The target in this run was a GIY-YIG domain-containing protein from Gammaproteobacteria, possibly just one domain of it. Its site spanned a helix carrying alanine, valine and leucine side chains, a neighbouring strand, and stretches near both ends of the chain.

The target sequence was: MSERALSKASVPAREGRLWHLYVVETASRTLYTGITTDVARRLAEHAAGRGAKALRGKGPLTLRHSEPVGEHGEALRREAEIKRLSAARKRAWLARVQR

The starting binder, an antibody Fv with heavy (HC) and light (LC) chains, was: VH: EVQLVESGGGLVQPGGSLRLSCAASGYTLSDYAMHWVRQAPGKGLEWVGYNLAAAGIINYNEKFKGRFTISSDKSKNTAYLQMNSLRAEDTAVYYCSRGKNLGTLDYWGQGTLVTVSS VL: DIQMTQSPSSLSASVGDRVTITCRASQAVTKSLAWYQQKPGKAPKLLIYSASYLRTGVPSRFSGSGSGTDFTLTISSLQPEDFATYYCQETFSIPYTFGQGTKVEIK

The two are predicted to dock like this:
Amino acid sequence: MSERALSKASVPAREGRLWHLYVVETASRTLYTGITTDVARRLAEHAAGRGAKALRGKGPLTLRHSEPVGEHGEALRREAEIKRLSAARKRAWLARVQR
Amino acid sequence: EVQLVESGGGLVQPGGSLRLSCAASGYTLSDYAMHWVRQAPGKGLEWVGYNLAAAGIINYNEKFKGRFTISSDKSKNTAYLQMNSLRAEDTAVYYCSRGKNLGTLDYWGQGTLVTVSS
Amino acid sequence: DIQMTQSPSSLSASVGDRVTITCRASQAVTKSLAWYQQKPGKAPKLLIYSASYLRTGVPSRFSGSGSGTDFTLTISSLQPEDFATYYCQETFSIPYTFGQGTKVEIK
Repeated sequence: MSERALSKASVPAREGRLWHLYVVETASRTLYTGITTDVARRLAEHAAGRGAKALRGKGPLTLRHSEPVGEHGEALRREAEIKRLSAARKRAWLARVQR
Repeated sequence: EVQLVESGGGLVQPGGSLRLSCAASGYTLSDYAMHWVRQAPGKGLEWVGYNLAAAGIINYNEKFKGRFTISSDKSKNTAYLQMNSLRAEDTAVYYCSRGKNLGTLDYWGQGTLVTVSS
Repeated sequence: DIQMTQSPSSLSASVGDRVTITCRASQAVTKSLAWYQQKPGKAPKLLIYSASYLRTGVPSRFSGSGSGTDFTLTISSLQPEDFATYYCQETFSIPYTFGQGTKVEIK
């Protein structure tokens, strides 16, 4: 095992590397799913028009859900899983997690 | 270094009002969720609500909605908890706390005591 | 609202003991779970966030585990400064709720 490989294995996910999944709802009731290491910062970016193009001019935004996931690759897979849901299925899922 | 200092607690009669302040230093308050949490004497912790000012988000525990109002002043880097129609059961130490990624509370003030008594 | 139930409510232990505290949520909260330590007259201190992530500066004898409804805080070798009350908190949905607390006392 190389010295480089051991070094990377000894640097586990930490504060700045813990990814979260979040879901926001626009004023027109569409749902946007994203991942970030800092949900509060990302929400502020969206509100200021510095975030996703799909959310510009769509405010006010409502945070429907957030949860920690883990490393970036895990968060990408989780994001893809949620994005595959139809709008109806996503809303049913949100109703269950928000209870 | 991050510091939070509550003030404004004291003795108040039932039906009265108080405004609590939370002065933040070492960071920009509006960039993080600022929470209020209370603890009745000898009891556990109860979440009151939070404000994430940079995102325009305020959330309350429904138990307090209508009586308590959370706000902040960016120019003073200070958060506020306005408490109206106070009752004996509102007697508690009130803390402000900074939210890490919204709901996880990574820095706390020392608390300020509110006593509601005839 | 989610109810958080801690076990035990109190325990007595000696320095060097392994201490385990559990927290159960009334519904699944994924990994949205934090642990706090509180000493008398002081504000709580964050120990663990997202079920298992240790806050910077917290001793490595503290660890957390669990996902969904069942969570555990472990102190591998209790030290004199660890006698305190411990709280879990779900950070999954508002209102964010705390467990009732577990008081750890010296034997």

Residues are numbered sequentially along each chain, and those without an HC or LC label belong to the target. Every structure and binding outcome here is a computer prediction, not a measurement.

At the start, HC CDR-H2 and CDR-H3 met the helix around Val39, Ala40 and Leu43. The LC reached Ala13, Glu15 and Leu18, the strand at His65 and Pro68, and Val97.

Where HC L102M was made, predicted affinity dropped steeply. HC Leu102, in CDR-H3, had rested against Val39, Ala40 and Leu43, and with methionine the binder could not be placed reliably. Both side chains are hydrophobic, so the patch may have preferred leucine's branched shape to a longer, more flexible one.

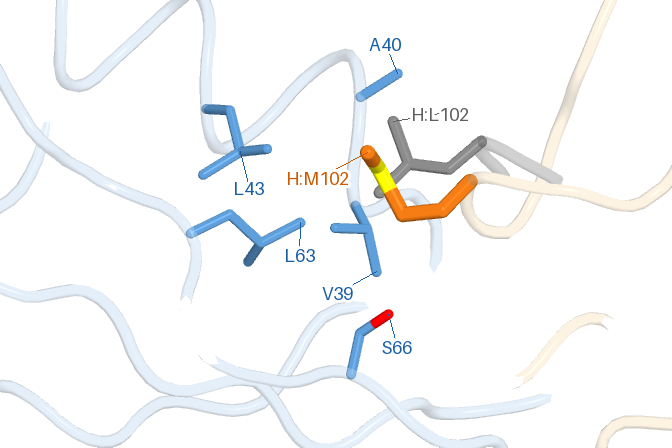
HC L102M is overlaid on the earlier pose near Val39, Ala40 and Leu43, with the old side chain gray, the new one orange and the target blue. Throughout, dashed lines are the polar contacts of just the one model drawn; some don't hold up in repeat predictions, and the text doesn't count them.

Next came the framework substitution LC Y49H, and modelled binding improved. The tyrosine had lain against Glu15 and Leu18 and hydrogen-bonded to the Glu15 backbone, whereas histidine only grazed them. HC Asn101 lost contact with Asp38, but LC Ser93 gained a hydrogen bond to the Val97 backbone. Perhaps the smaller ring let the binder settle more comfortably. This became the best design so far.

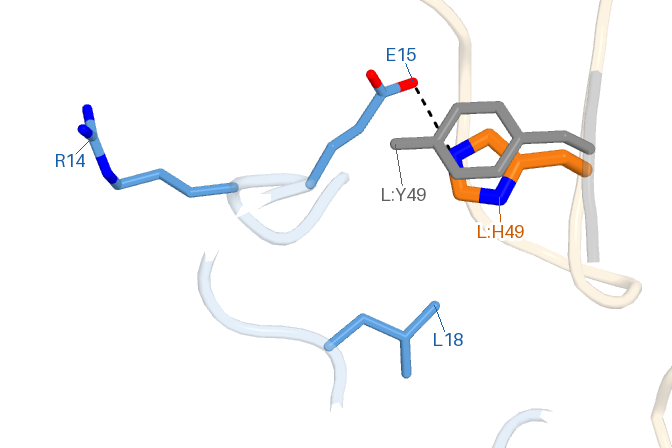
LC Y49H is shown beside Arg14, Glu15 and Leu18.

HC L102Q brought a large predicted regression from that design. The leucine's contacts with Val39 and Ala40 gave way to a complex with no dependable arrangement. Glutamine is unbranched near the backbone and ends in a polar amide, which probably suited this nonpolar surface poorly.

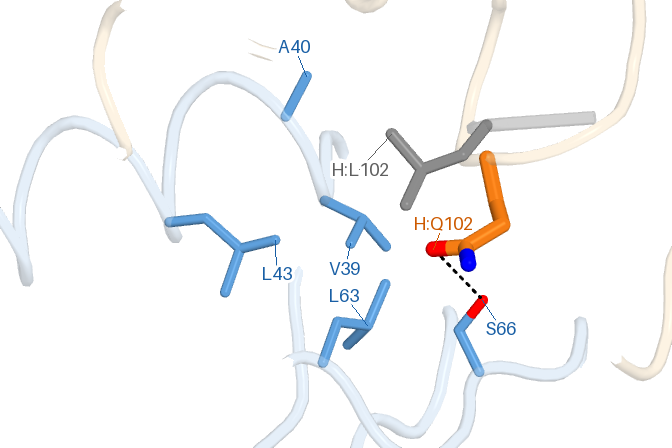
HC L102Q is shown with Val39, Ala40, Leu43, Leu63 and Ser66.

HC K100L was likely a wash for binding. This CDR-H3 lysine had formed a salt bridge with Glu15 in the starting design, but by now it had no lasting target contact, and neither did leucine. Its charge seemed dispensable, though the substitution was not kept.

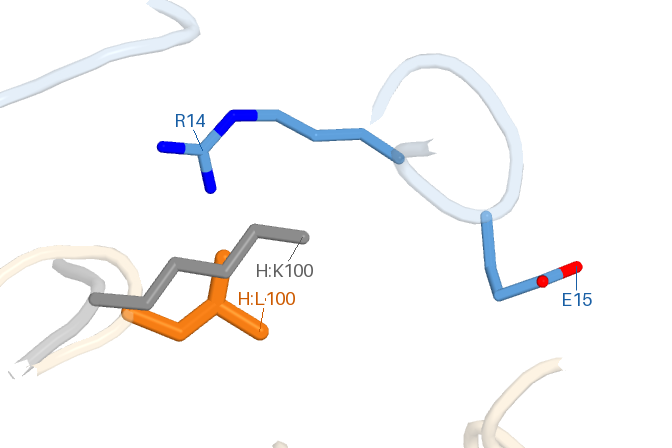
HC K100L is shown near Arg14 and Glu15.

For LC S32R, S52T and Y53S together, the model expected binding to fall sharply. LC Ser32 had brushed Ser66, Glu67 and Pro68, LC Ser52 had made no regular contact, and LC Tyr53 had covered Ala13 and Leu18. No trustworthy complex emerged. Arginine may have crowded the strand, or serine left Leu18 uncovered, but the effects could not be separated.

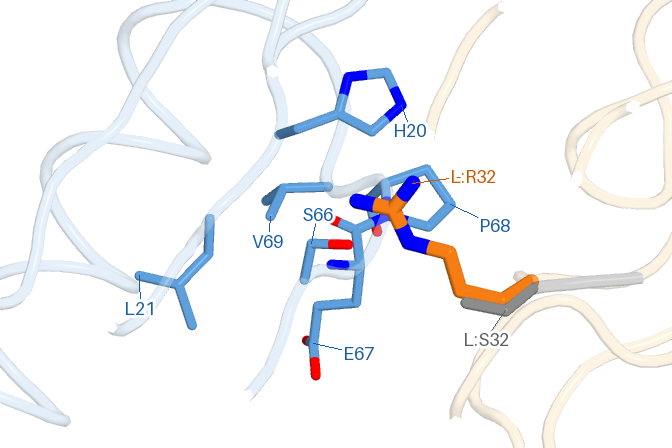
LC S32R is overlaid on the earlier pose near Ser66, Glu67 and Pro68.

With HC K100N, predicted affinity slid a long way. Where lysine had held no contact, asparagine just reached Ala47, and the binder shifted. HC Leu102 gained contact with Leu43, while LC Ser93 lost its bond to Val97. Since leucine had been tolerated here, the missing charge was an unlikely cause; asparagine may instead have altered the loop's shape.

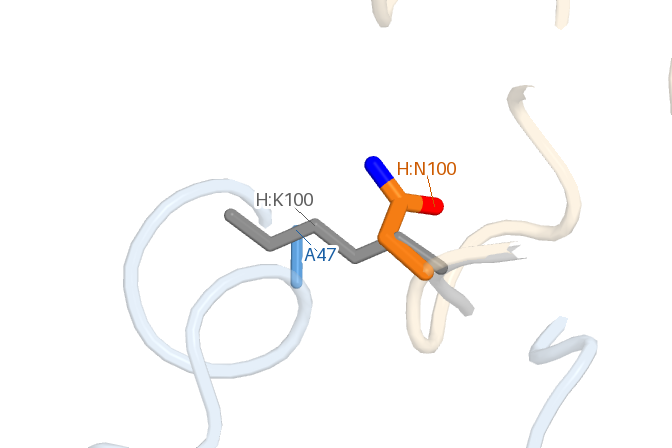
HC K100N is shown near Ala47, with the old binder overlaid on the new pose.

The next trial combined LC S32T, Y53V and F92Y, and computed binding worsened greatly. LC Thr32 sat more firmly on Pro68 than serine had, and LC Tyr92 kept the phenylalanine's contacts with His65 and Val97. LC Val53 met Glu15 instead of Ala13 and Leu18. Losing that aromatic cover was a plausible cost, though it was not isolated.

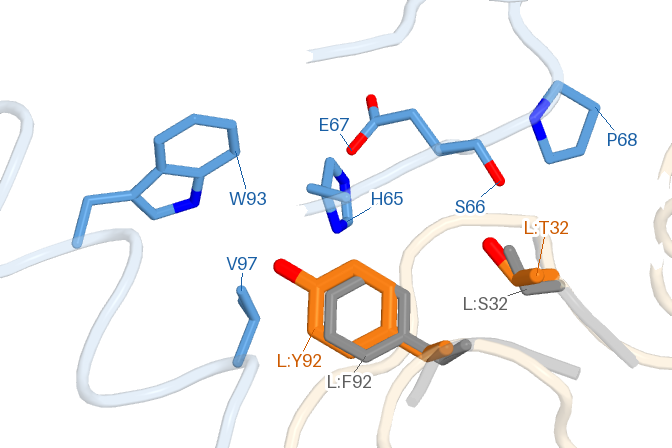
LC F92Y and S32T are shown with His65, Pro68 and Val97.

HC A55L was a major step back in predicted binding. In CDR-H2, the alanine had touched Leu43, and leucine reached Ala47 as well. But the binder moved: although HC Leu102 picked up Leu63, HC Leu52 lost Ala40 and Leu43, and LC Ser93 lost its bond to Val97. The larger side chain apparently pushed its neighbour off the helix.

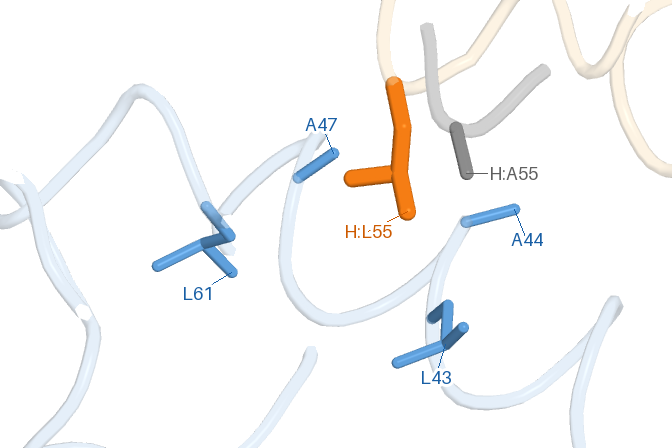
HC A55L is shown with Leu43, Ala44, Ala47 and Leu61.

HC K100N with LC F92P and S93Y was likely a severe setback. In CDR-L3, LC Phe92 had leaned on His65 and Val97, and LC Ser93 had bonded to the Val97 backbone. The variant found no convincing placement. Proline removes the aromatic ring and constrains the loop, but HC K100N had already fared badly alone, so the LC substitutions' share was unclear.

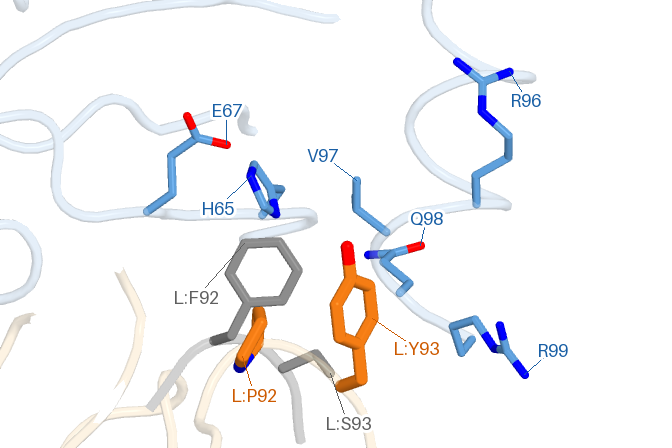
LC F92P and S93Y are shown near His65, Glu67 and Val97.

For HC A54M, the model expected binding to fall. This CDR-H2 alanine had skimmed Ala44 and Ala47, while methionine pressed against Ala44 alone. The contacts did not explain the loss, though a long side chain may have been awkward so close to the helix.

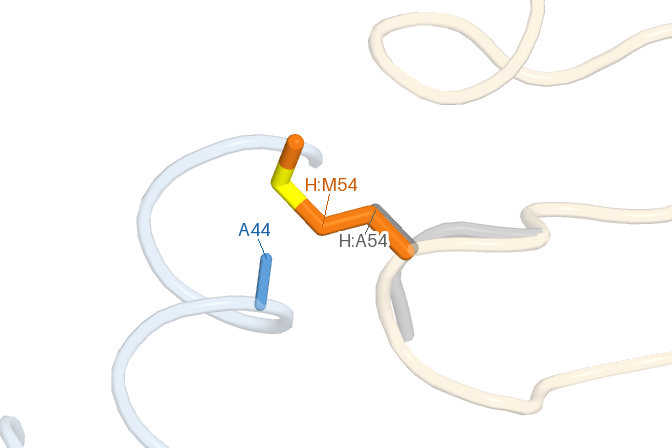
HC A54M is shown beside Ala44.

Where LC S50Y was made, predicted affinity fell heavily. In CDR-L2, serine had contacted Pro68; tyrosine kept that contact, added Leu18 and hydrogen-bonded to the Val69 backbone. HC Ile57 also gained Leu43, and LC Ser32 closed in on Pro68. These gains left the result unexplained, and showed that more contacts need not mean a better prediction.

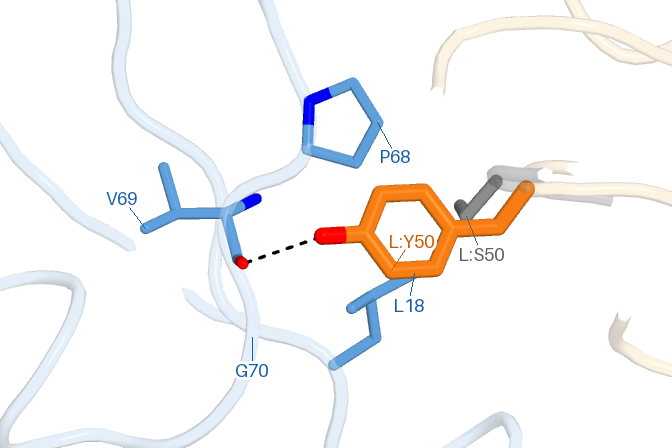
LC S50Y is shown with Leu18, Pro68, Val69 and Gly70.

Then came HC I58T, K100L and G103L together, and modelled binding improved. HC positions 58 and 100 had no persistent target contact before or after, and HC Leu103 lightly met Ser66, which glycine had not. HC Asn101 gained a hydrogen bond to His20, while HC Leu102 lost Ala40. Replacing a flexible glycine may have steadied CDR-H3, but no single substitution could be credited, and HC K100L alone had been neutral. All three were carried forward in the best design so far.

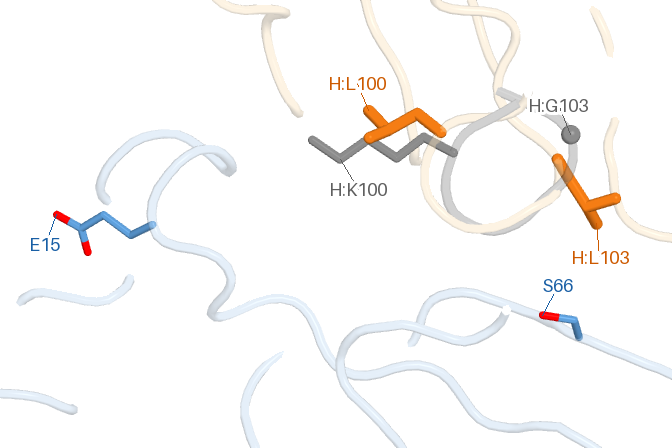
HC K100L and G103L are shown with Glu15 and Ser66.

HC N59H and L102F with LC Y53R gave a predicted regression from that design. HC His59 bonded to the backbone of Leu63, which asparagine had only grazed. HC Phe102 kept Val39 and Leu43 and added Leu63 and Ser66. LC Arg53 kept Leu18, lost Ala13 and bonded to the Gly16 backbone.

The binder also shifted, giving LC Lys31 a salt bridge with Glu74 and a bond to the Val69 backbone. HC Asn101, however, lost its hydrogen bonds to His20, Thr37 and Val39. The new contacts evidently did not make up for whatever the rearrangement cost.

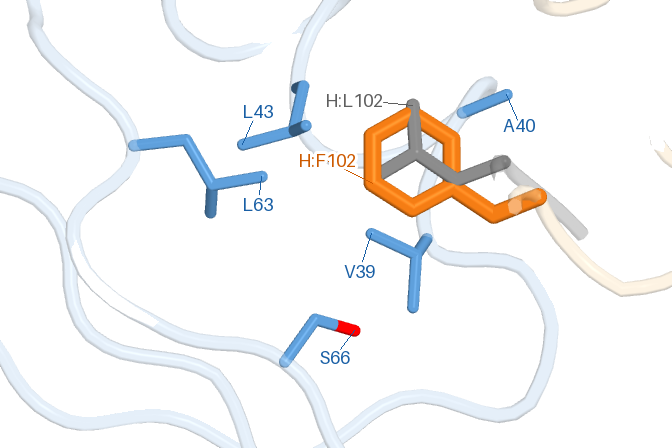
HC L102F is shown with Val39, Ala40, Leu43, Leu63 and Ser66.

HC N101H likely left binding about where it was, and it was not kept. The asparagine had hydrogen-bonded to His20 and to the backbones of Thr37 and Val39, whereas histidine retained only the packing against His20. Those bonds thus seemed replaceable, and their loss alone probably did not explain the previous trial.

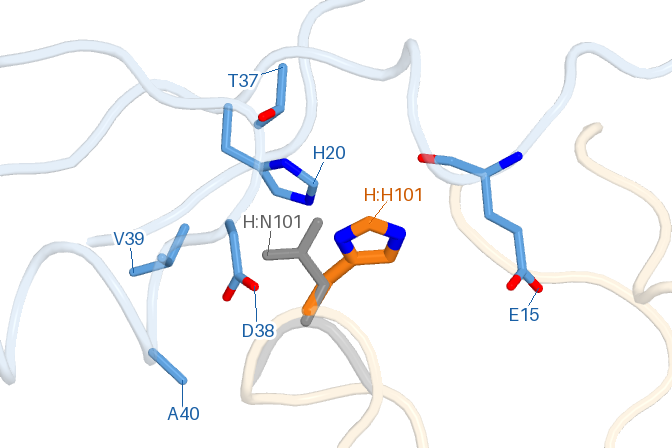
HC N101H is shown with His20, Thr37, Asp38 and Val39.

For HC L103G with LC K31Y and H49Y, the model expected a steep fall in binding. All three original residues had made only glancing contacts: HC Leu103 with Ser66, LC Lys31 with Pro68, Val69 and Glu74, and LC His49 with Leu18. The variant had no reliable docking position. Two substitutions undid earlier accepted ones, but the new tyrosine at LC 31 could also have been responsible.

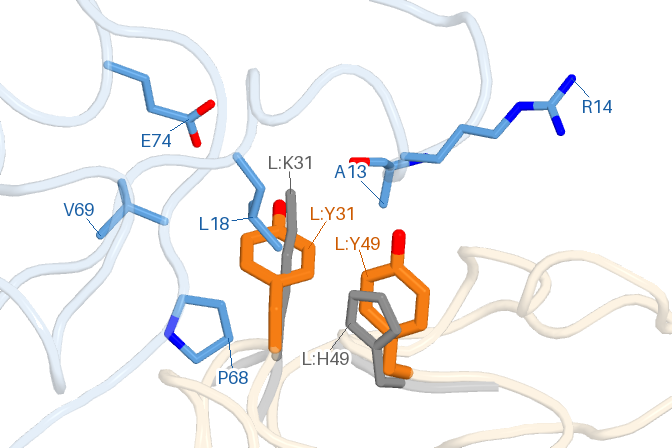
LC K31Y and H49Y are overlaid on the earlier pose near Leu18, Pro68, Val69 and Glu74.

With HC Y50Q and I57T and LC Y53G, predicted affinity dropped sharply. HC Tyr50 had brushed Leu63, HC Ile57 had rested on Leu43, and LC Tyr53 had covered Ala13 and Leu18. The model could not settle on a complex, plausibly because so much nonpolar surface went at once.

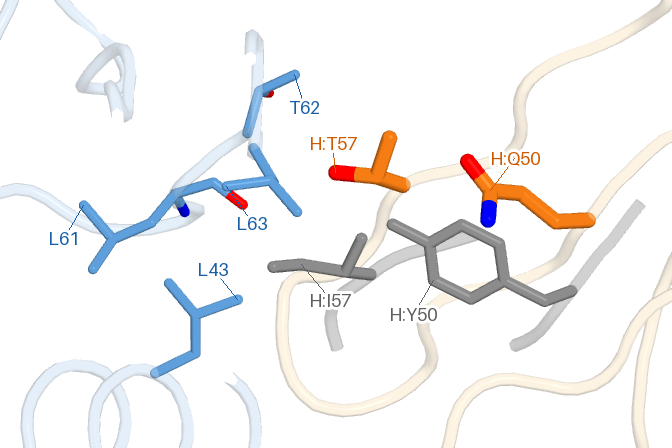
HC I57T and Y50Q are shown with Leu43, Leu61, Thr62 and Leu63.

The best design overall carried LC Y49H and HC I58T, K100L and G103L. It was predicted to bind far better than the start, with a confidently modelled interface.

Its sequence was: VH: EVQLVESGGGLVQPGGSLRLSCAASGYTLSDYAMHWVRQAPGKGLEWVGYNLAAAGITNYNEKFKGRFTISSDKSKNTAYLQMNSLRAEDTAVYYCSRGLNLLTLDYWGQGTLVTVSS VL: DIQMTQSPSSLSASVGDRVTITCRASQAVTKSLAWYQQKPGKAPKLLIHSASYLRTGVPSRFSGSGSGTDFTLTISSLQPEDFATYYCQETFSIPYTFGQGTKVEIK

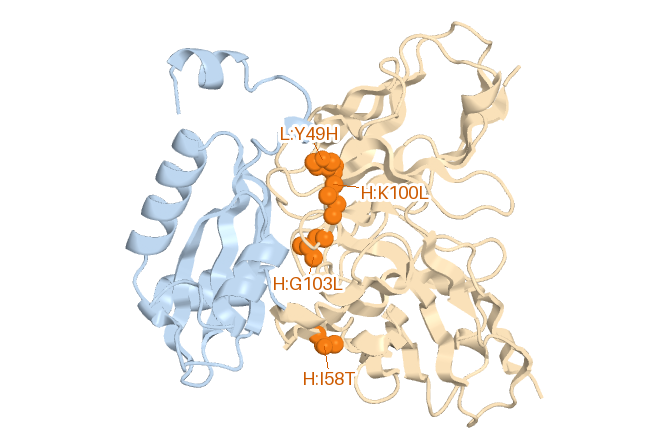
The final complex is shown with the target pale blue, the binder pale orange and the side chains that differ from the start as orange spheres.

So what did this target want? The predictions favored closely fitted hydrophobic side chains on the helix: HC Leu52, Ala55, Ile57 and Leu102 around Leu43, with the two leucines also covering Ala40 and Val39, respectively. Beside His20, either asparagine or histidine served at HC 101.

On the LC, they favored histidine at 49, a small serine at 50 against Pro68, Tyr53 over Ala13 and Leu18, and Phe92 against His65 and Val97. Those last two were only ever changed in combination, so their individual importance remained an inference, as did the value of HC Thr58 and Leu103.

The predictions argued against added bulk at HC 54, HC 55 and LC 50, methionine or glutamine at HC 102, and asparagine at HC 100. Extra contacts often came with worse predicted binding, while both gains came from positions that ended up touching the target lightly or not at all.